# Antibody recognition of a DUF2513 domain-containing protein

The target was a DUF2513 domain-containing protein from Gammaproteobacteria: MKRDWGLIRDLLEHLESLGFGQHWEARELPGHCREAVAYHLQLLNQAQLLCGSVQHSWTGQEQWVVHHLTLAGHDLLDRLRQESAAAAVPVRKSA

The starting antibody Fv, with heavy (HC) and light (LC) chains each numbered sequentially, was: VH: EVQLVQSGAEVKKPGSSVKVSCKASGYTFIDYEISWVRQAPGQGLEWMGEIDIEDGTTYYAQKFQGRVTITADESTSTAYMELSSLRSEDTAVYYCARPTVSDRMFAYWGQGTLVTVSS VL: NFMLTQPHSVSESPGKTVTISCTRSSGSIGSAYVQWYQQRPGSAPTTVIYRNSERPSGVPDRFSGSIDSSSNSASLTISGLKTEDEADYYCQSYDSSLSSVVFGGGTKLTVL

Predicted complex (target, then binder):
Amino acid sequence: MKRDWGLIRDLLEHLESLGFGQHWEARELPGHCREAVAYHLQLLNQAQLLCGSVQHSWTGQEQWVVHHLTLAGHDLLDRLRQESAAAAVPVRKSA
Amino acid sequence: EVQLVQSGAEVKKPGSSVKVSCKASGYTFIDYEISWVRQAPGQGLEWMGEIDIEDGTTYYAQKFQGRVTITADESTSTAYMELSSLRSEDTAVYYCARPTVSDRMFAYWGQGTLVTVSS
Amino acid sequence: NFMLTQPHSVSESPGKTVTISCTRSSGSIGSAYVQWYQQRPGSAPTTVIYRNSERPSGVPDRFSGSIDSSSNSASLTISGLKTEDEADYYCQSYDSSLSSVVFGGGTKLTVL
Repeated sequence: MKRDWGLIRDLLEHLESLGFGQHWEARELPGHCREAVAYHLQLLNQAQLLCGSVQHSWTGQEQWVVHHLTLAGHDLLDRLRQESAAAAVPVRKSA
Repeated sequence: EVQLVQSGAEVKKPGSSVKVSCKASGYTFIDYEISWVRQAPGQGLEWMGEIDIEDGTTYYAQKFQGRVTITADESTSTAYMELSSLRSEDTAVYYCARPTVSDRMFAYWGQGTLVTVSS
Repeated sequence: NFMLTQPHSVSESPGKTVTISCTRSSGSIGSAYVQWYQQRPGSAPTTVIYRNSERPSGVPDRFSGSIDSSSNSASLTISGLKTEDEADYYCQSYDSSLSSVVFGGGTKLTVL
């Protein structure tokens, strides 16, 4: 399974949106199956971009539970946002 | 600054091939994909395919499978699109374009290369 | 691949608001982001909306984008129309099952 930078950004944004003391029991996201989400959470955790762990749910399934982004996770999200915001302007100015 | 500079206009006979180049500058070439999009006169945009520069994997639209070959040369930061068995219907402007990393929006486009196929 | 269907043309007067639709034929519109491009004659396309509703730097805030799951469509809305907005507009999405890009057929906007 290859890295999906769109999914990485979606995960980082979702985790940023969590309030103080909240956590996320990972599931699918729009356009991304549960397996793809789990794989990318593992990559982000291995890169120390989030704080979370794999836990057994009360249904007996293993799943990611994520608490927050690390500072490095926030920095990556900021860089991804800056790339898209800096994309070329459609109207040329004479100066 | 990101720039994509394409090779010049071409006039081709039916049955021949054309190879259009796209020289990239202002960024790390292997970090991004390059897509090829064409537009026939008075018509819409048509995606032809793309290459992942890092691992060399190519993806082609079904319509062009078997006729299009997309390659890249890392040493010159140049992508290529070759279209074979040309027909008059292949007369179009051919663009290279580079998506952003996370959004897959085509933020940067080459200037376009007019390929005219006439007998 | 799924198809993205746009109206062939739309027109409206300066200062008014126009909405251009982009309807997905199969699968959910929400399963991939929708981008919108403006193209003037003789020029390469330029991005006006990405990630359904975001604007690149320098694109005026009178351009807005949205998606609607009930109609399975995306929309580009241009308010306060100016004559310089006269152009062709394309929506674009991605088919992950085929690793392929899908463009809409394009819409010619005339500002009268």

All structures and binding outcomes described here were computed, not measured.

## CDR-L2 and neighbouring positions

The first trial, LC R51N, was predicted to bind far worse than the starting design. This CDR-L2 arginine had formed salt bridges with target D10 and E13 while lying against the like-charged target R9. Asparagine is shorter and neutral, and the variant had no reliable binding pose. Attraction to the acids probably outweighed repulsion from target R9, and the swap was dropped.

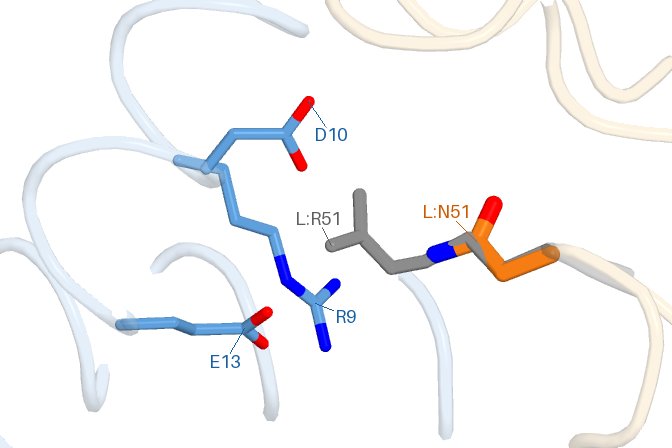
LC R51N is overlaid on the earlier pose, with the old side chain gray, the new one orange, and target R9, D10 and E13 blue. The close-ups each come from a single predicted structure, whose polar contacts are dashed; the text goes by what most predictions agree on, which may be fewer bonds.

Trial 2 combined HC D103G, LC Y50F and LC R51I, and greatly underperformed in silico. HC D103 in CDR-H3 had paired with target R9 and hydrogen-bonded to target S84, against which the framework residue LC Y50 also rested. The swaps removed that acid, the tyrosine hydroxyl and the LC R51 charge together, so their effects could not be separated. The pose became uncertain, and none was kept.

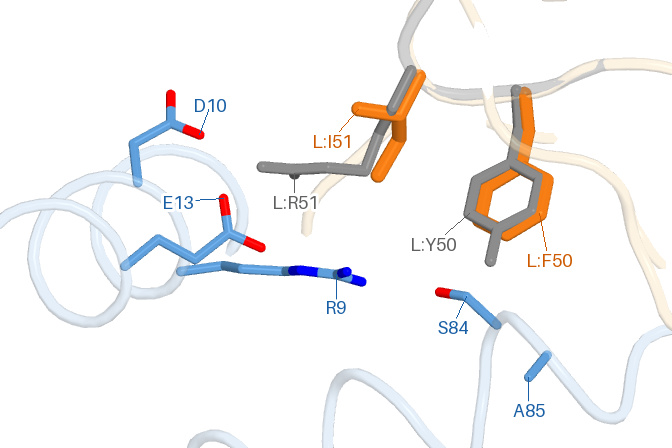
LC R51I and LC Y50F are superimposed on the earlier pose near target R9, D10, E13 and S84.

## CDR-H3 and the light-chain loops

With HC T100L in trial 3, the modelled interaction became much weaker. The CDR-H3 threonine had sat against target E83, whereas the leucine variant could not be placed with confidence. The site may require threonine's compact shape, its hydroxyl or both. Threonine stayed.

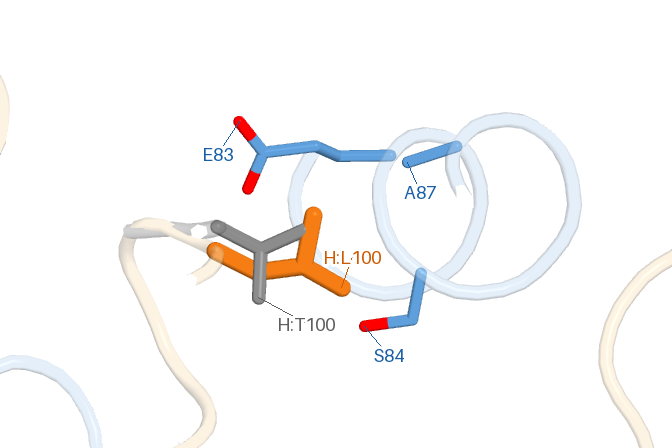
HC T100L is shown with target E83, S84 and A87.

With HC V101L in trial 4, the modelled interaction became much stronger. Both residues touched target W5 and made a backbone hydrogen bond to target E83, although leucine gave up valine's packing against the latter. Nearby, HC S102 gained a hydrogen bond to target R9, while LC T46 lost contact with target P90. Leucine branches farther from the backbone, which may have suited the tryptophan ring and let CDR-H3 settle. This design became the parent sequence, on which further swaps were made.

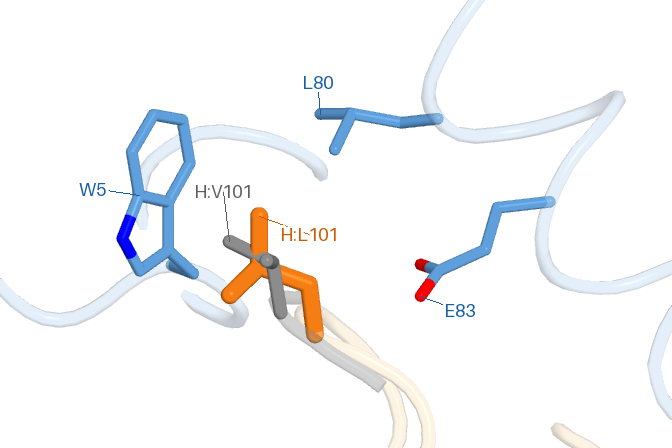
HC V101L appears beside target W5, L80 and E83.

Trial 5, HC D103E with LC G30T, was about level with the parent sequence by the score. Glutamate preserved the salt bridge to target R9 and the hydrogen bond to target S84, and LC position 30 in CDR-L1 only grazed target P30 either way. HC E54 gained a salt bridge to target R3 and HC S102 a hydrogen bond to target S84, while LC S57 lost one to target A85. Neither swap was adopted here.

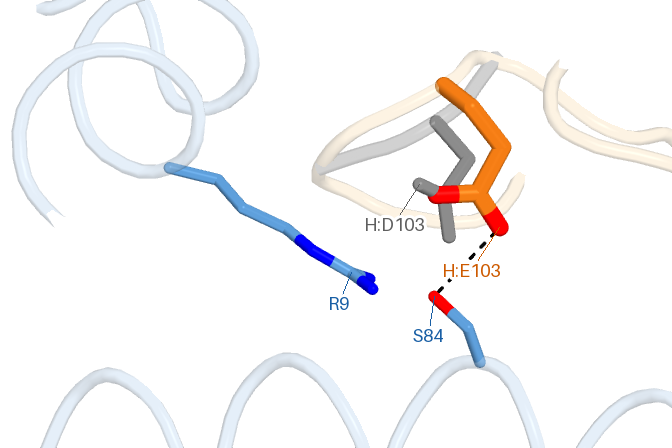
HC D103E is drawn with target R9 and S84.

HC T100M, HC Y108P and LC Y33M, tested in trial 6, were together predicted to bind far worse. In CDR-H3, HC T100 had contacted target E83 and HC Y108 target A87; in CDR-L1, LC Y33 had hydrogen-bonded to target D10. Methionine lacks a hydroxyl and proline restricts the backbone, so any swap could have contributed. No dependable pose emerged, and the set was discarded.

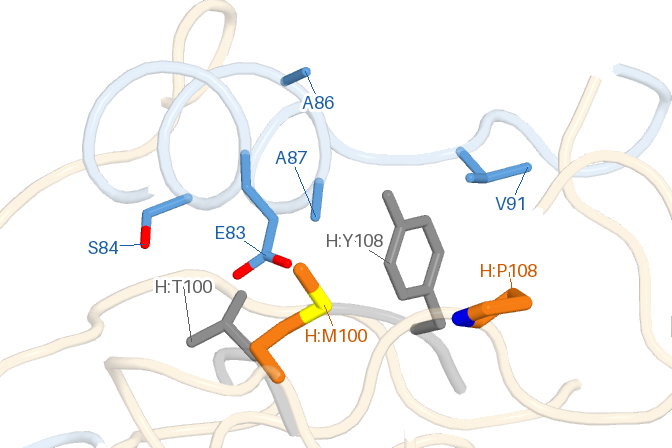
HC T100M and HC Y108P are shown near target E83, S84, A87 and V91.

## The loops and the edge of the interface

In trial 7, HC D103E, LC S53N and LC S100A outperformed the parent sequence in silico. Glutamate again held target R9 and S84, while the LC positions, in CDR-L2 and CDR-L3, had no consistent contact before or after. HC E54 gained a salt bridge to target R3, HC Y59 a hydrogen bond to target K2, and HC L101 packing against target E83; LC S57 lost its hydrogen bonding to target A85. Since HC D103E had also appeared in the neutral trial 5, it could not take sole credit. All three swaps were carried forward.

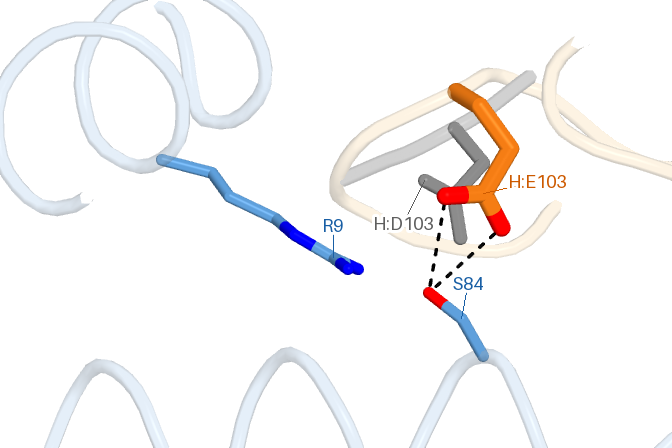
HC D103E is seen alongside target R9 and S84.

Trial 8 paired HC Y59Q with LC P56M and was inferior by the score. The glutamine in CDR-H2 lost tyrosine's hydrogen bond to target K2, while the methionine in CDR-L2 reached target A88, where proline had made no steady contact. Other contacts formed with target A87, A88 and V91, but HC S102 lost its hydrogen bonds to target R9 and S84. The gains apparently did not repay the losses, and the parent sequence stood.

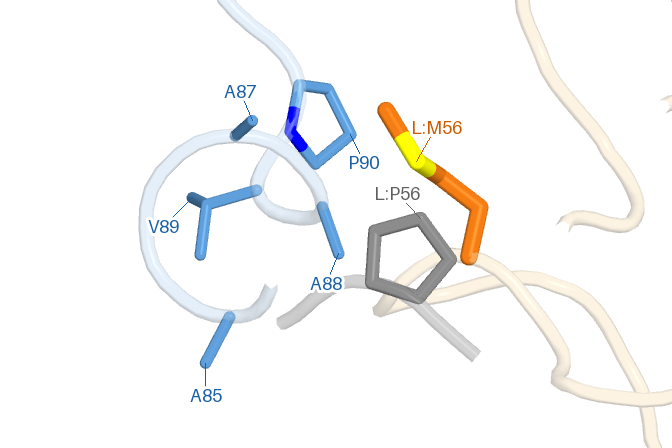
LC P56M is shown among target A85, A87, A88, V89 and P90.

The modelled interaction of trial 9, carrying HC L101V, HC M105P and LC Y33L, was far weaker. HC L101 had nestled against target W5, L80 and E83, HC M105 had covered target S84, and LC Y33 had hydrogen-bonded to target D10. The set reversed a favorable swap, put proline into CDR-H3 and removed a hydroxyl, all plausible costs. It yielded no trustworthy pose and was rejected.

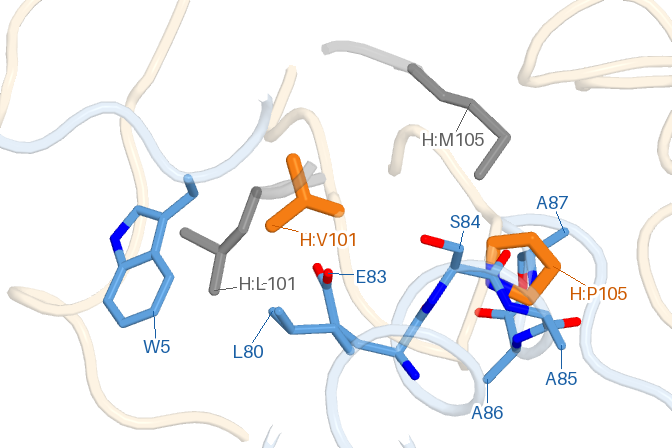
HC L101V and HC M105P are laid onto the earlier pose beside target W5, L80, E83 and S84.

Trial 10 brought together HC T100V, HC S102R and LC S57A, and underperformed severely in silico. Valine removed a hydroxyl next to target E83, and LC S57 had only brushed target V89. HC S102 had hydrogen-bonded to target R9 and S84, so a bulky cation there may have caused crowding or repulsion. Without a reliable pose the cause stayed unresolved, and nothing was retained.

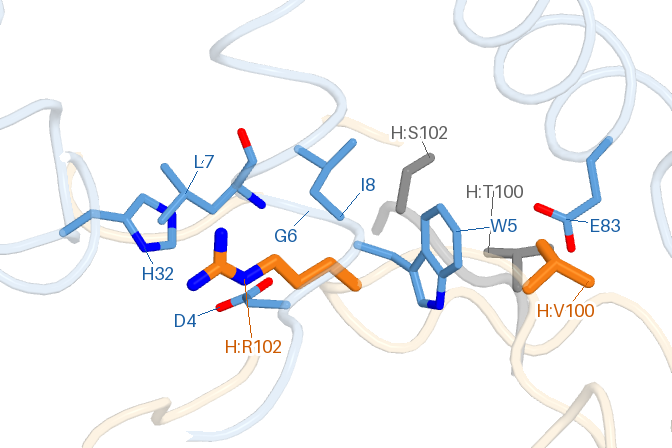
HC S102R and HC T100V are overlaid on the earlier pose near target D4, W5, G6 and E83.

LC A32G and LC V101T, in trial 11, were together predicted to bind better. Neither position, in CDR-L1 and CDR-L3 respectively, steadily touched the target before or after. HC M105 gained packing against target A87, but the contacts did not reveal how the swaps helped. Both entered the parent sequence.

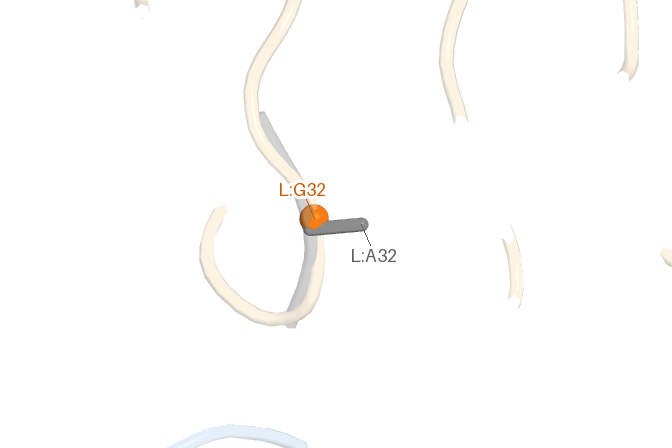
LC A32G is shown with no target residue near enough to draw.

## Around target W5 and E83

Trial 12 introduced HC R98G, HC L101P and LC S31R, and was far inferior by the score. Glycine removed the CDR-H3 salt bridge to target E83. Proline, which lacks a backbone NH, replaced a leucine that had packed against target W5 and bonded through its backbone to target E83. LC S31 had merely skimmed target P30 and G31. The HC swaps seemed the likelier causes, though neither was isolated. The variant lacked a convincing pose and was set aside.

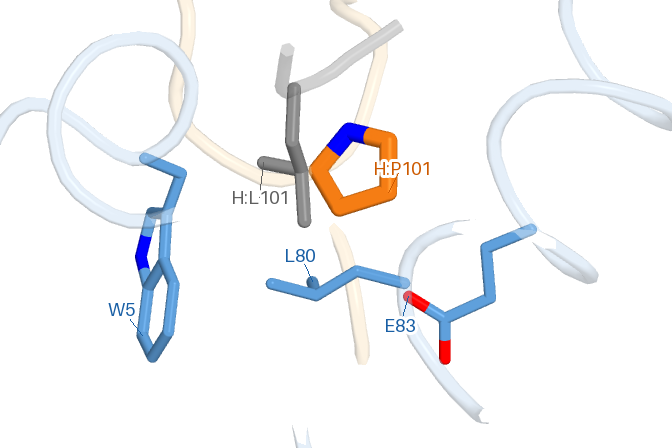
HC L101P is drawn beside target W5, L80 and E83.

HC L101I alone, in trial 13, was predicted to bind worse. Isoleucine kept leucine's contacts with target W5 and E83. Elsewhere, the LC gained contacts with target D4, G31 and A88, but HC E54 and HC D55 lost their salt bridges to target R3 and K2, and HC M105 left target S84. Isoleucine, like valine, branches next to the backbone, which may have shifted how the antibody sat. Leucine was kept.

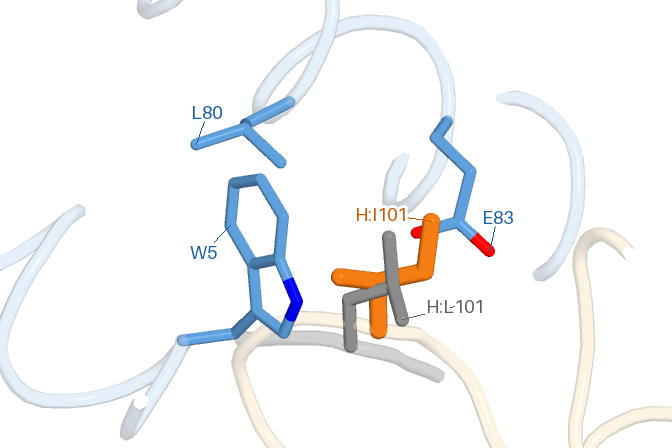
HC L101I appears with target W5, L80 and E83.

## Around target R9, D10 and E13

When trial 14 combined HC E103H, HC A107V and LC Y33K, the modelled interaction weakened sharply. Histidine removed the negative charge paired with target R9, valine added bulk where alanine had met target A87, and lysine replaced the ring and hydroxyl that had engaged target D10. No secure pose was found to distinguish these effects, and the swaps were dropped.

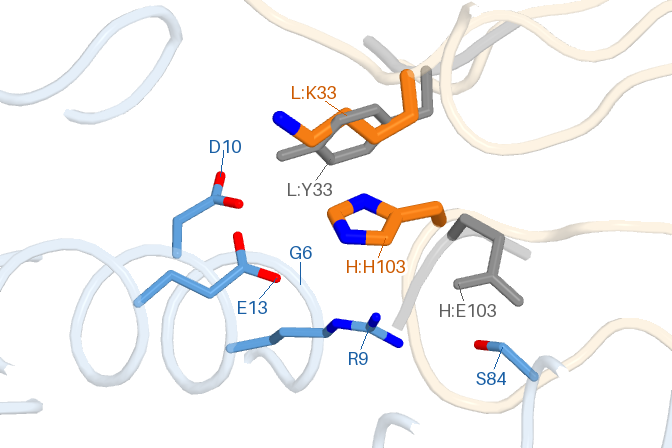
HC E103H and LC Y33K are shown with target R9, D10, E13 and S84.

Trial 15, LC Y50R with LC R51S, greatly underperformed the parent sequence in silico. The tyrosine had rested on target S84 and A88, and the arginine had lain along target R9 while pairing with target E13. Moving the positive charge one position apparently could not replace that arrangement. The pose was uncertain, and the pair was not kept.

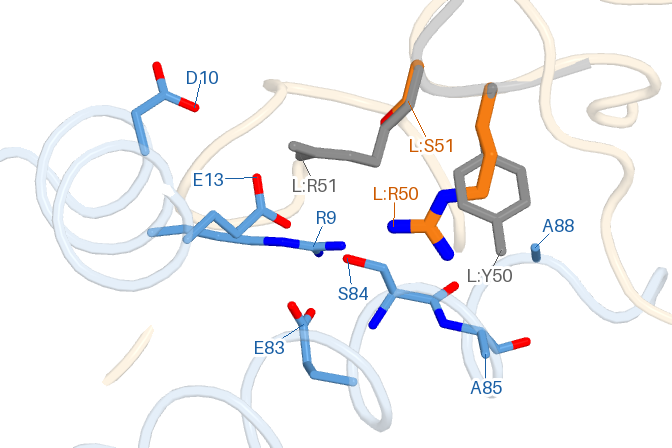
LC Y50R and LC R51S are superimposed on the earlier pose near target R9, E13, S84 and A88.

## The whole interface

The best design came from trial 11 and was predicted to bind far better than the start, with a confidently modelled interface. It carried HC V101L and D103E, plus LC A32G, S53N, S100A and V101T.

Its sequence was: VH: EVQLVQSGAEVKKPGSSVKVSCKASGYTFIDYEISWVRQAPGQGLEWMGEIDIEDGTTYYAQKFQGRVTITADESTSTAYMELSSLRSEDTAVYYCARPTLSERMFAYWGQGTLVTVSS VL: NFMLTQPHSVSESPGKTVTISCTRSSGSIGSGYVQWYQQRPGSAPTTVIYRNNERPSGVPDRFSGSIDSSSNSASLTISGLKTEDEADYYCQSYDSSLSATVFGGGTKLTVL

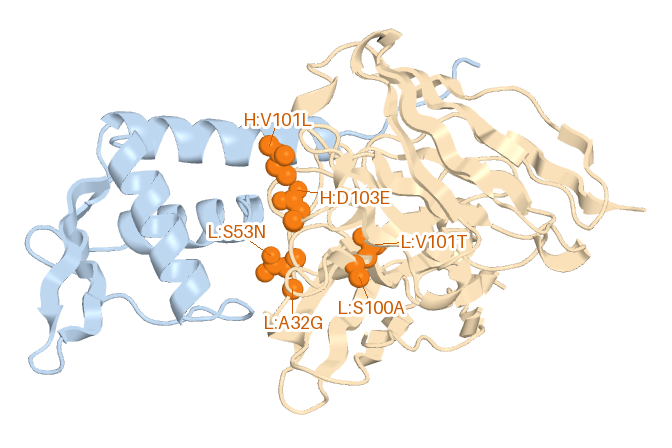
The final complex shows the target in pale blue, the binder in pale orange and the side chains changed from the start as orange spheres.

The predictions favored a hydrophobic contact surrounded by complementary charges. The clearest preferences, from single swaps, were leucine over valine or isoleucine at HC 101 against target W5, threonine at HC 100 beside target E83, and arginine at LC 51 near target E13.

The favored models also kept an acid at HC 103 for target R9, a small polar residue at HC 102, and HC R98 opposite target E83. Tyrosines at LC 33 and LC 50 met target D10 and S84 respectively, while HC M105, A107 and Y108 covered target A87. These positions were varied only in combinations, so their individual needs were less certain. The acids HC D52, E54 and D55 paired with target K2 and R3 but were never swapped.

The predictions disfavored removing the LC R51 charge, as well as combinations that broke CDR-H3 salt bridges, put proline in that loop or replaced LC Y33.